Remodelling a nanobody interface on the helical backbone metal receptor

The surface covered by the binder was a mostly greasy patch of the bacterial helical backbone metal receptor, with charged residues set among its aromatics and prolines. All three CDRs of the nanobody, and a little of its framework, rested on this patch. Structures and effects alike were calculated from modelled interfaces; nothing was measured in the laboratory.

Target sequence: KENLITPNPKLRACYLIWKDPYMTVGADTFIHDMLSHCGFENVFGNQLRYPVITVDDIRKANPSHLFLSSEPYPFSEKHIEALQKEFPITNIQFV
Starting nanobody: QVQLVESGGGLVQPGRSLRLSCAASGYDIEDYFAAWYRQAPGKQRELVASIPDPTRIRYADSVKGRFTISRDNGKNTVYLQMNSLKPEDTAVYYCNVDLGKYWGQGTQVTVSS

In the starting model, the nanobody's CDR1 sat over target Arg49 and Tyr50, CDR2 lay against target Trp18 and Met23, and CDR3 reached target Thr29, Phe30 and Ile31. Each mutant was compared with the baseline, the best design so far, which at first was the starting nanobody.

Mutant 1. The substitutions were Asp31 to Gly in CDR1 and Lys101 to Arg in CDR3. Asp31 had packed against target Arg49, and Lys101 against target Phe30. Predicted affinity rose, and this mutant became the baseline. Gly31 kept only slight contact with Arg49 and Tyr50, while Arg101 stayed on Phe30, hydrogen-bonded to the backbone of Thr29 and formed a salt bridge with Asp33. That charge pairing probably helped, though the two changes were not separated.

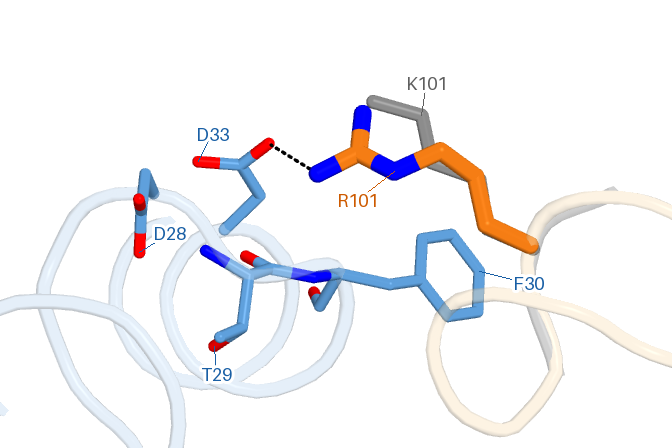
Lys101 to Arg, with the old side chain in gray, the new one in orange and target residues Asp28, Thr29, Phe30 and Asp33 in blue. Dashes in these pictures mark polar contacts in a single prediction; the text follows the consensus of the predictions, so the two can differ.

Mutant 2. Two CDR1 substitutions came next: Tyr32 to Trp and Ala34 to Leu. Tyr32 had packed on target Asp28, Arg49 and Tyr50 and hydrogen-bonded to Asp28 and Arg49; Ala34 had no steady target contact. The pair was predicted to boost binding and was carried forward. Trp32 lost those hydrogen bonds but packed on Thr29 as well as the earlier three residues, and Phe33 now reached Ile17 and Trp18. A larger aromatic surface may have outweighed the lost polar contacts. Leu34 still touched nothing steadily, and its share is unknown.

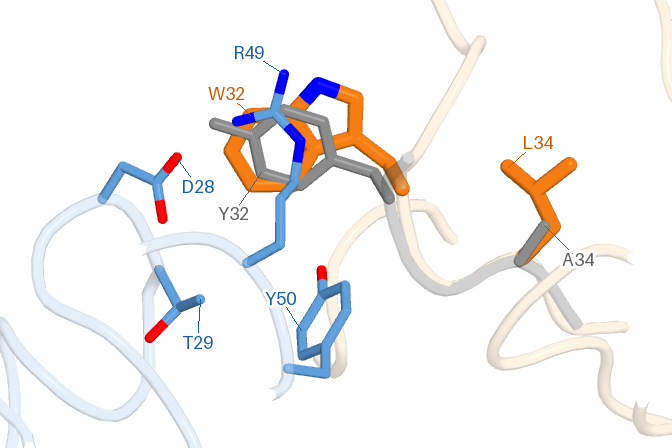
Tyr32 to Trp and Ala34 to Leu, near target residues Asp28, Thr29, Arg49 and Tyr50.

Mutant 3. Arg56 in CDR2 became Leu and Asp98 in CDR3 became Phe. Arg56 had packed on target Trp18 and Pro21; Asp98 had packed on Thr29 and hydrogen-bonded to Tyr50 and the backbone of Phe30. The modelled interaction became much weaker, so the baseline stood. The binder could no longer be placed reliably, leaving no new contacts to interpret. One likely factor is that Phe cannot replace the hydrogen bonds of Asp98.

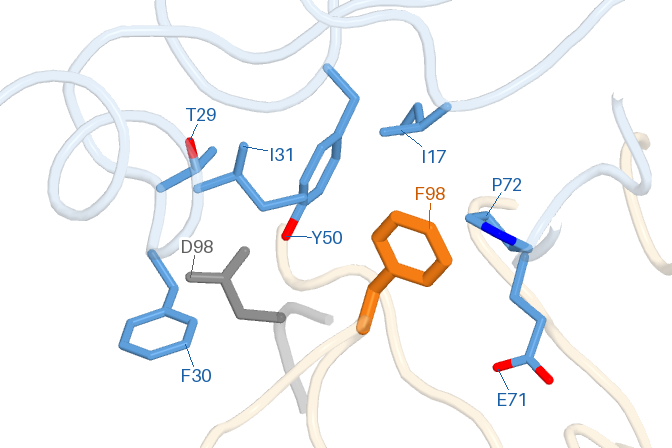
Asp98 to Phe, laid onto the earlier design's pose, with target residues including Phe30, Tyr50 and Pro72.

Mutant 4. Three CDR2 substitutions were combined: Pro52 to Leu, Thr55 to Glu and Arg58 to Lys. Pro52 had packed on target Trp18 and Met23, Arg58 on Trp18, Tyr73 and Pro74, and Thr55 on nothing steadily. Affinity was expected to be enhanced, and the mutant became the baseline. Leu52 now packed on Tyr50, Lys58 kept only Trp18, and Glu55 remained without contact. Elsewhere, Tyr37 gained a hydrogen bond to Glu71, but Gly31 lost its backbone hydrogen bond to Arg49. With contacts both won and lost, the cause of the predicted gain is unclear.

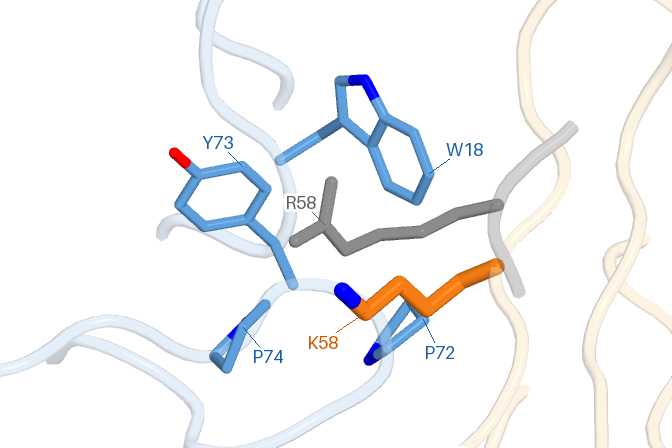
Arg58 to Lys, near target residues Trp18, Pro72, Tyr73 and Pro74.

Mutant 5. Phe33 was changed to His and Asp98 to Leu. Phe33 had packed on target Ile17, Trp18, Tyr50 and Pro72, with a backbone hydrogen bond to Tyr50; Asp98 held Thr29, Phe30 and Tyr50 as before. Predicted affinity fell sharply, and the baseline was kept. The binder settled in a different pose, with Leu98 packed on target Cys38 and His33 only near it. The more polar His probably suited the greasy surface less well, while Leu98 could not supply the hydrogen bonds of Asp.

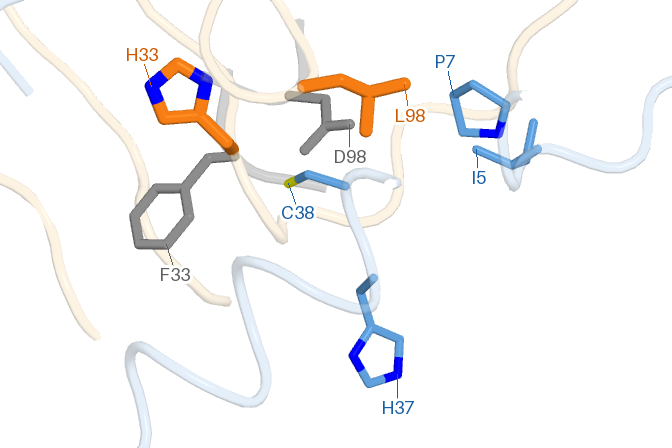
Phe33 to His and Asp98 to Leu, with the old binder laid onto the new pose, near target residues Ile5, Pro7, His37 and Cys38.

Mutant 6. This one carried Arg56 to Asp and Asp98 to Pro. In the baseline, Arg56 packed on target Trp18 and Met23, while Asp98 made its contacts with Thr29, Phe30 and Tyr50. The changes were predicted to diminish binding severely and were dropped. No dependable placement emerged. Pro98 lacks the carboxylate that had made the hydrogen bonds, a plausible part of the predicted loss.

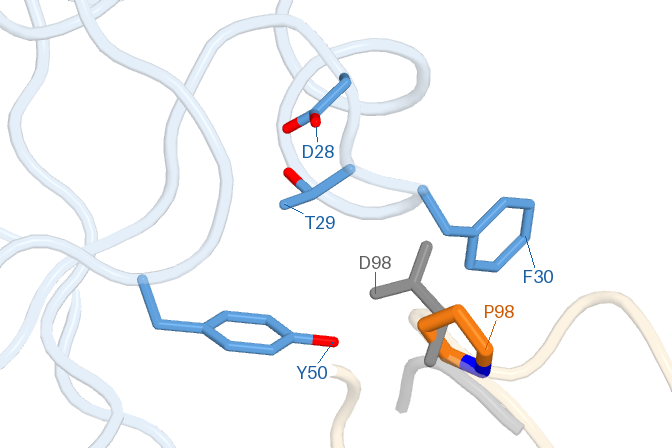
Asp98 to Pro, laid onto the earlier design's pose, near target residues Asp28, Thr29, Phe30 and Tyr50.

Mutant 7. Phe33 to Glu, Arg56 to Pro and Gly100 to Ala were tested together. Phe33 packed on target Ile17, Trp18, Tyr50 and Pro72, Arg56 lay on Trp18 and Met23, and Gly100 came only close to Phe30. The modelled interaction was far weaker, and the baseline did not change. The model gave no trustworthy pose. A charged Glu among greasy residues is a likely contributor, though the other two changes may have mattered.

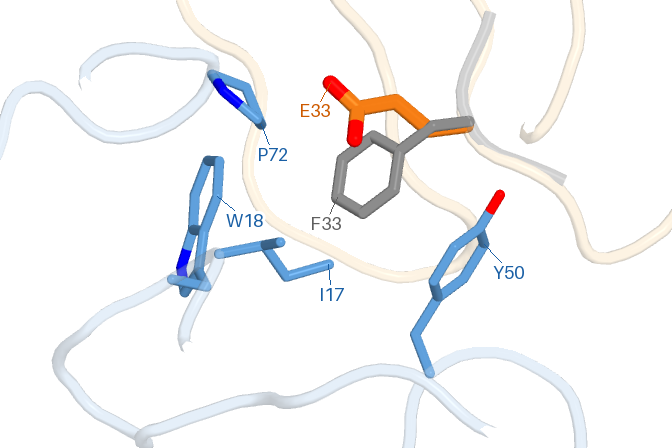
Phe33 to Glu, laid onto the earlier design's pose, near target residues Ile17, Trp18, Tyr50 and Pro72.

Mutant 8. The substitutions were Glu30 to Ser in CDR1 and Arg56 to His in CDR2. Glu30 lay near target Arg49 with little contact; Arg56 packed on Trp18 and Met23. Predicted affinity was essentially unchanged, and the baseline was retained. Ser30 formed a backbone hydrogen bond to Arg49, and His56 kept both of Arg56's packing partners. The aromatic ring of His probably served about as well as Arg there.

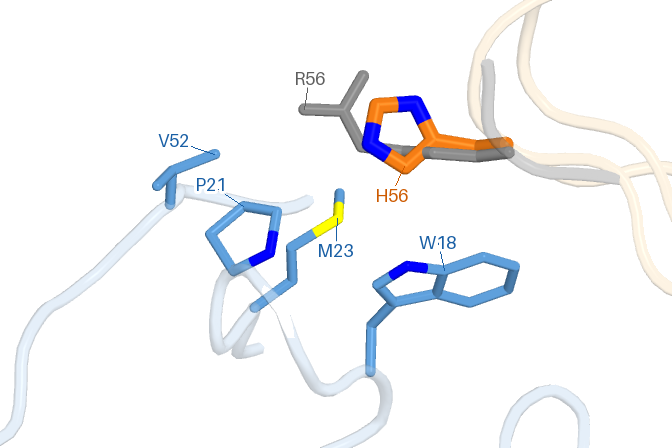
Arg56 to His, near target residues Trp18, Pro21, Met23 and Val52.

Mutant 9. In CDR3, Asp98 became Glu and Leu99 became Gly. Asp98 bonded to target Tyr50 and the Phe30 backbone and packed on Thr29, while Leu99 packed on Ile17, Ile31 and Pro72. Affinity was expected to be greatly reduced, so the baseline remained. Glu98 kept only the hydrogen bond to the Phe30 backbone, and Gly99 touched nothing steadily. Without a side chain, Gly probably could not replace the greasy contacts of Leu.

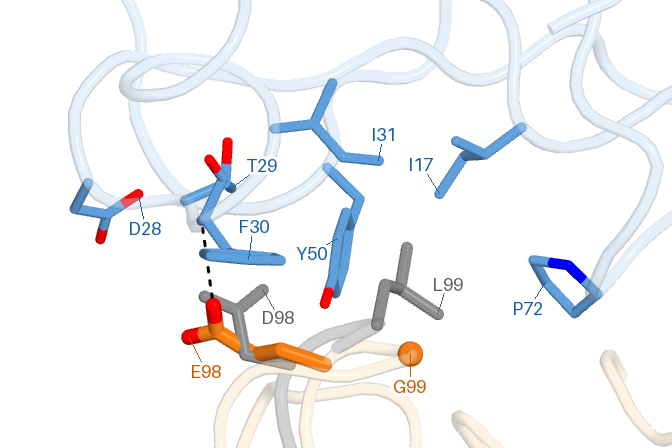
Asp98 to Glu and Leu99 to Gly, with target residues including Ile17, Phe30, Ile31 and Tyr50.

Mutant 10. Ser50 to Arg was paired with Arg56 to Leu, both in CDR2. Ser50 had only grazed target Pro72, and Arg56 packed on Trp18 and Met23. The pair was predicted to diminish binding strongly; the baseline was unaltered. Arg50 did form a salt bridge with Glu71 and pack on Pro72, but Leu56 kept only Trp18, Phe33 lost Ile17 and Trp18, and Tyr37 lost its hydrogen bond to Glu71. The new charge pair probably did not repay those losses.

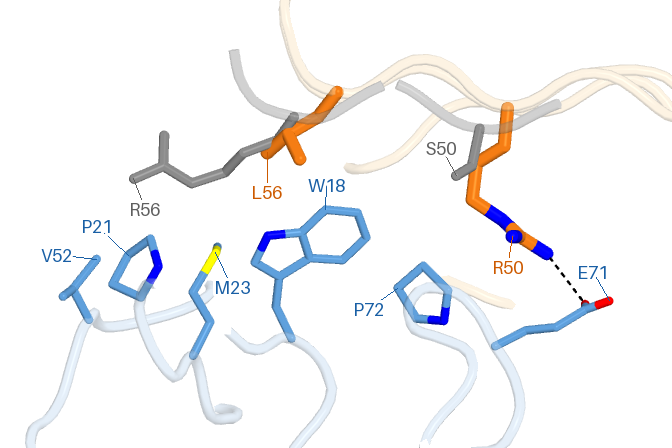
Ser50 to Arg and Arg56 to Leu, with target residues including Trp18, Met23, Glu71 and Pro72.

Mutant 11. Arg56 to His was combined with Lys58 to Arg. Arg56 rested on target Trp18 and Met23, and Lys58 on Trp18. The modelled interaction held level, and the baseline was not replaced. His56 preserved both contacts; Arg58 packed on Trp18 and Pro74 and hydrogen-bonded to the backbone of Pro72. Both residues at position 58 can carry positive charge, which may explain why they looked interchangeable, yet the extra contacts brought no predicted gain.

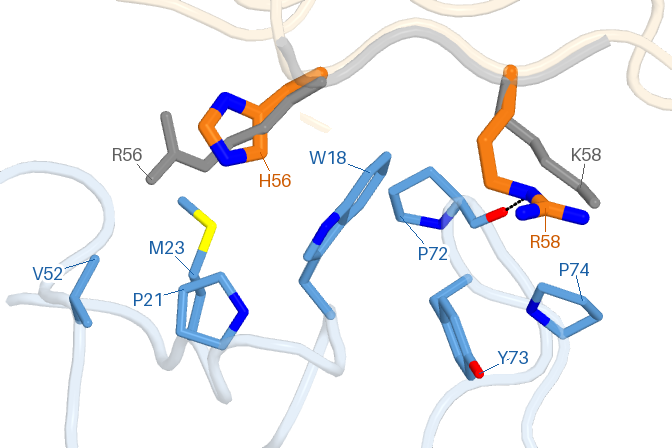
Arg56 to His and Lys58 to Arg, with target residues including Trp18, Met23, Pro72 and Pro74.

Mutant 12. Ile57 in CDR2 became Val and Asp98 became Ile. Ile57 skirted target Trp18, while Asp98 bonded to Tyr50 and the Phe30 backbone. Predicted affinity dropped heavily, and the baseline stayed in place. Val57 sat much as Ile had, but Ile98 packed on Pro72, Leu99 left Ile17 and Pro72 for Tyr15 and Glu71, and Arg101 lost its hydrogen bond to the Asp28 backbone. A likely reason is that Ile98 has no polar group to restore the bonds of Asp.

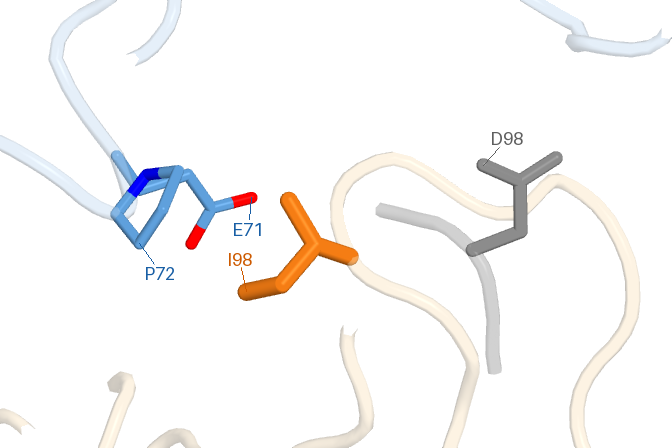
Asp98 to Ile, with the old binder laid onto the new pose, near target residues Glu71 and Pro72.

Mutant 13. Gly31 was replaced by Asn and Asp98 by Glu. Gly31 made slight contact with target Arg49 and Tyr50; Asp98 made its usual bonds to Tyr50 and the Phe30 backbone. Binding was predicted to be far poorer, and the baseline was left as it was. Asn31 made the same slight contacts as Gly, while Glu98 packed on Thr29 and Phe30 and kept the Phe30 bond but lost the one to Tyr50. Arg101 also lost its hydrogen bonds to the backbones of Asp28 and Thr29. Glu has the same charge as Asp but is longer, so size probably mattered here.

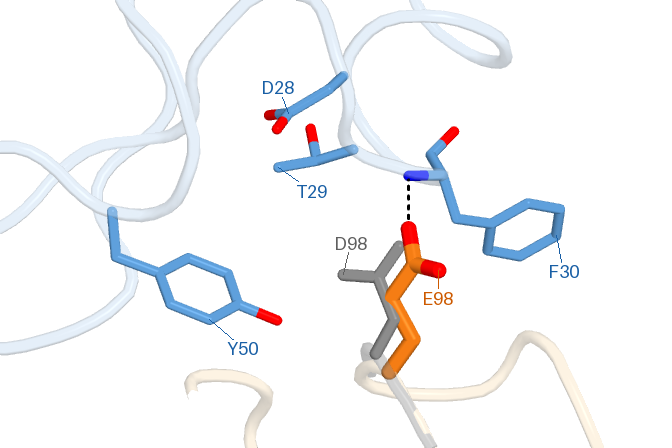
Asp98 to Glu, near target residues Asp28, Thr29, Phe30 and Tyr50.

Mutant 14. Leu52 to Glu and Ile57 to Val were both placed in CDR2. Leu52 packed on target Tyr50, and Ile57 lay at the edge of Trp18. Affinity was expected to be reduced, plainly but not drastically, and the baseline was kept. Glu52 made only faint contact with Met23 and Tyr50; Val57 stayed near Trp18. A charged side chain probably packed less well on the aromatic Tyr50 than Leu did.

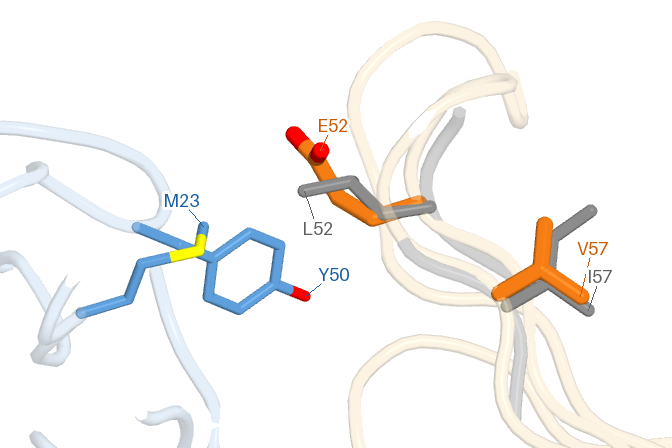
Leu52 to Glu and Ile57 to Val, near target residues Met23 and Tyr50.

Mutant 15. Ile57 to Val, Leu99 to Pro and Gly100 to Ser made up this set. Leu99 packed on target Ile17, Ile31 and Pro72, whereas Ile57 and Gly100 had only marginal contact with Trp18 and Phe30 respectively. The modelled interaction weakened greatly, and the baseline held. The binder's position could not be predicted with confidence. Pro is smaller than Leu and may have covered the greasy residues less well, but the changes were not isolated.

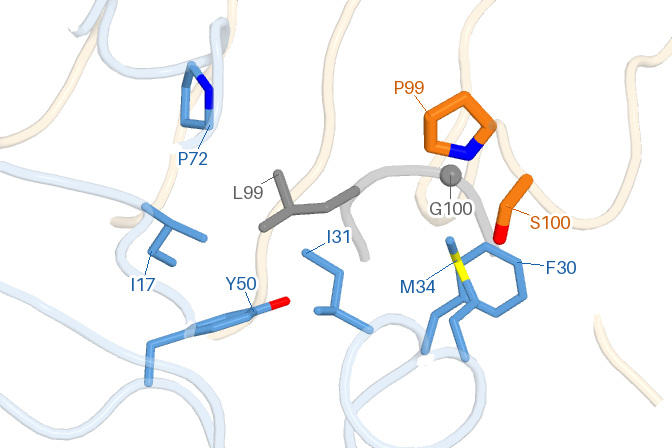
Leu99 to Pro and Gly100 to Ser, laid onto the earlier design's pose, with target residues including Ile17, Ile31 and Pro72.

Mutant 16. Gly31 to Pro, Asp98 to Pro and Arg101 to His were introduced together. Gly31 lay near target Arg49 and Tyr50, Asp98 bonded to Tyr50 and the Phe30 backbone, and Arg101 paired with Asp33, packed on Phe30 and bonded to the backbones of Asp28 and Thr29. A severe loss of affinity was predicted, so the baseline was retained. No reliable pose was found. Losing the polar side chain of Asp98 and the longer, charged one of Arg101 probably both hurt.

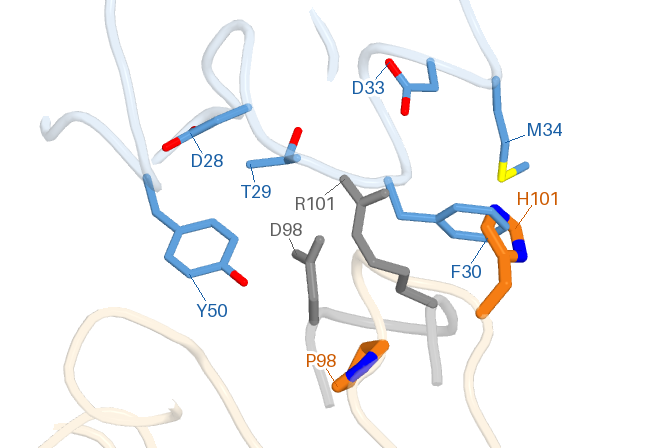
Asp98 to Pro and Arg101 to His, laid onto the earlier design's pose, with target residues including Phe30, Asp33 and Tyr50.

Mutant 17. Phe33 became Leu and Leu52 became Ile. Phe33 packed on target Ile17, Trp18, Tyr50 and Pro72 and made a backbone hydrogen bond to Tyr50; Leu52 packed on Tyr50. Predicted affinity fell by a wide margin, and the baseline was unchanged. Leu33 kept Tyr50 and Pro72 but lost Ile17, Trp18 and the hydrogen bond, while Ile52 moved to Trp18 and Met23. The smaller, non-aromatic Leu probably covered too little of the greasy surface.

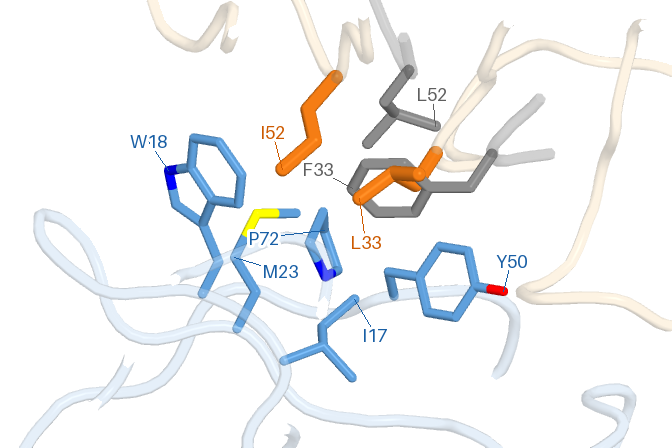
Phe33 to Leu and Leu52 to Ile, near target residues Ile17, Trp18, Met23, Tyr50 and Pro72.

The best design overall was mutant 4, which carried the substitutions of mutants 1, 2 and 4. Its predicted affinity was far above that of the starting nanobody, and its modelled interface was confident.

Final design: QVQLVESGGGLVQPGRSLRLSCAASGYDIEGWFLAWYRQAPGKQRELVASILDPERIKYADSVKGRFTISRDNGKNTVYLQMNSLKPEDTAVYYCNVDLGRYWGQGTQVTVSS

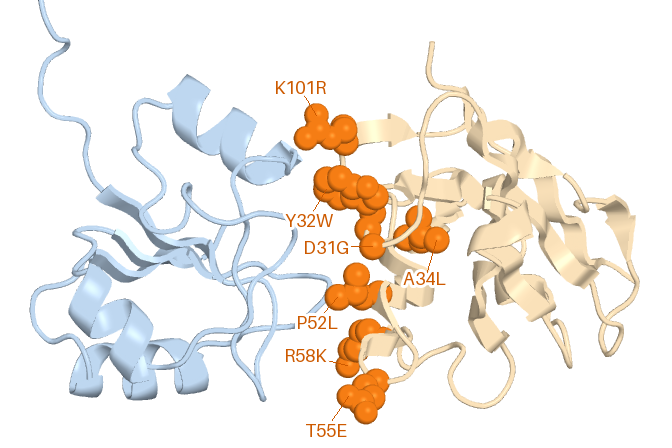
The whole final complex, with the target in pale blue, the binder in pale orange and the side chains that differ from the start as orange spheres.

What this target wants from a binder, so far as the predictions show, is a greasy core framed by well-placed charges. They favored Asp at binder position 98, where it bonded to target Tyr50 and the Phe30 backbone: Phe, Leu, Ile, Pro and even Glu all appeared in mutants predicted to bind much more weakly, though always beside another change. They favored Phe at 33, against target Ile17, Trp18, Tyr50 and Pro72; His, Glu and Leu fared badly, again in combinations. Leu at 99 suited target Ile17, Ile31 and Pro72, and the mutants with Gly or Pro there were predicted to be much weaker.

Around that core, the predictions favored a broad aromatic Trp at 32 and an Arg at 101 that could pair with target Asp33, although both arrived with other substitutions. Leu at 52 looked better than Glu, with a second change present. Position 56 accepted Arg or His over target Trp18 and Met23, while mutants with Leu, Asp or Pro there were predicted to be much weaker, with other changes present. Lys and Arg at 58 looked alike. The predictions advise against placing charge at position 33, removing the polar group at 98, or trading core packing for a new salt bridge at 50.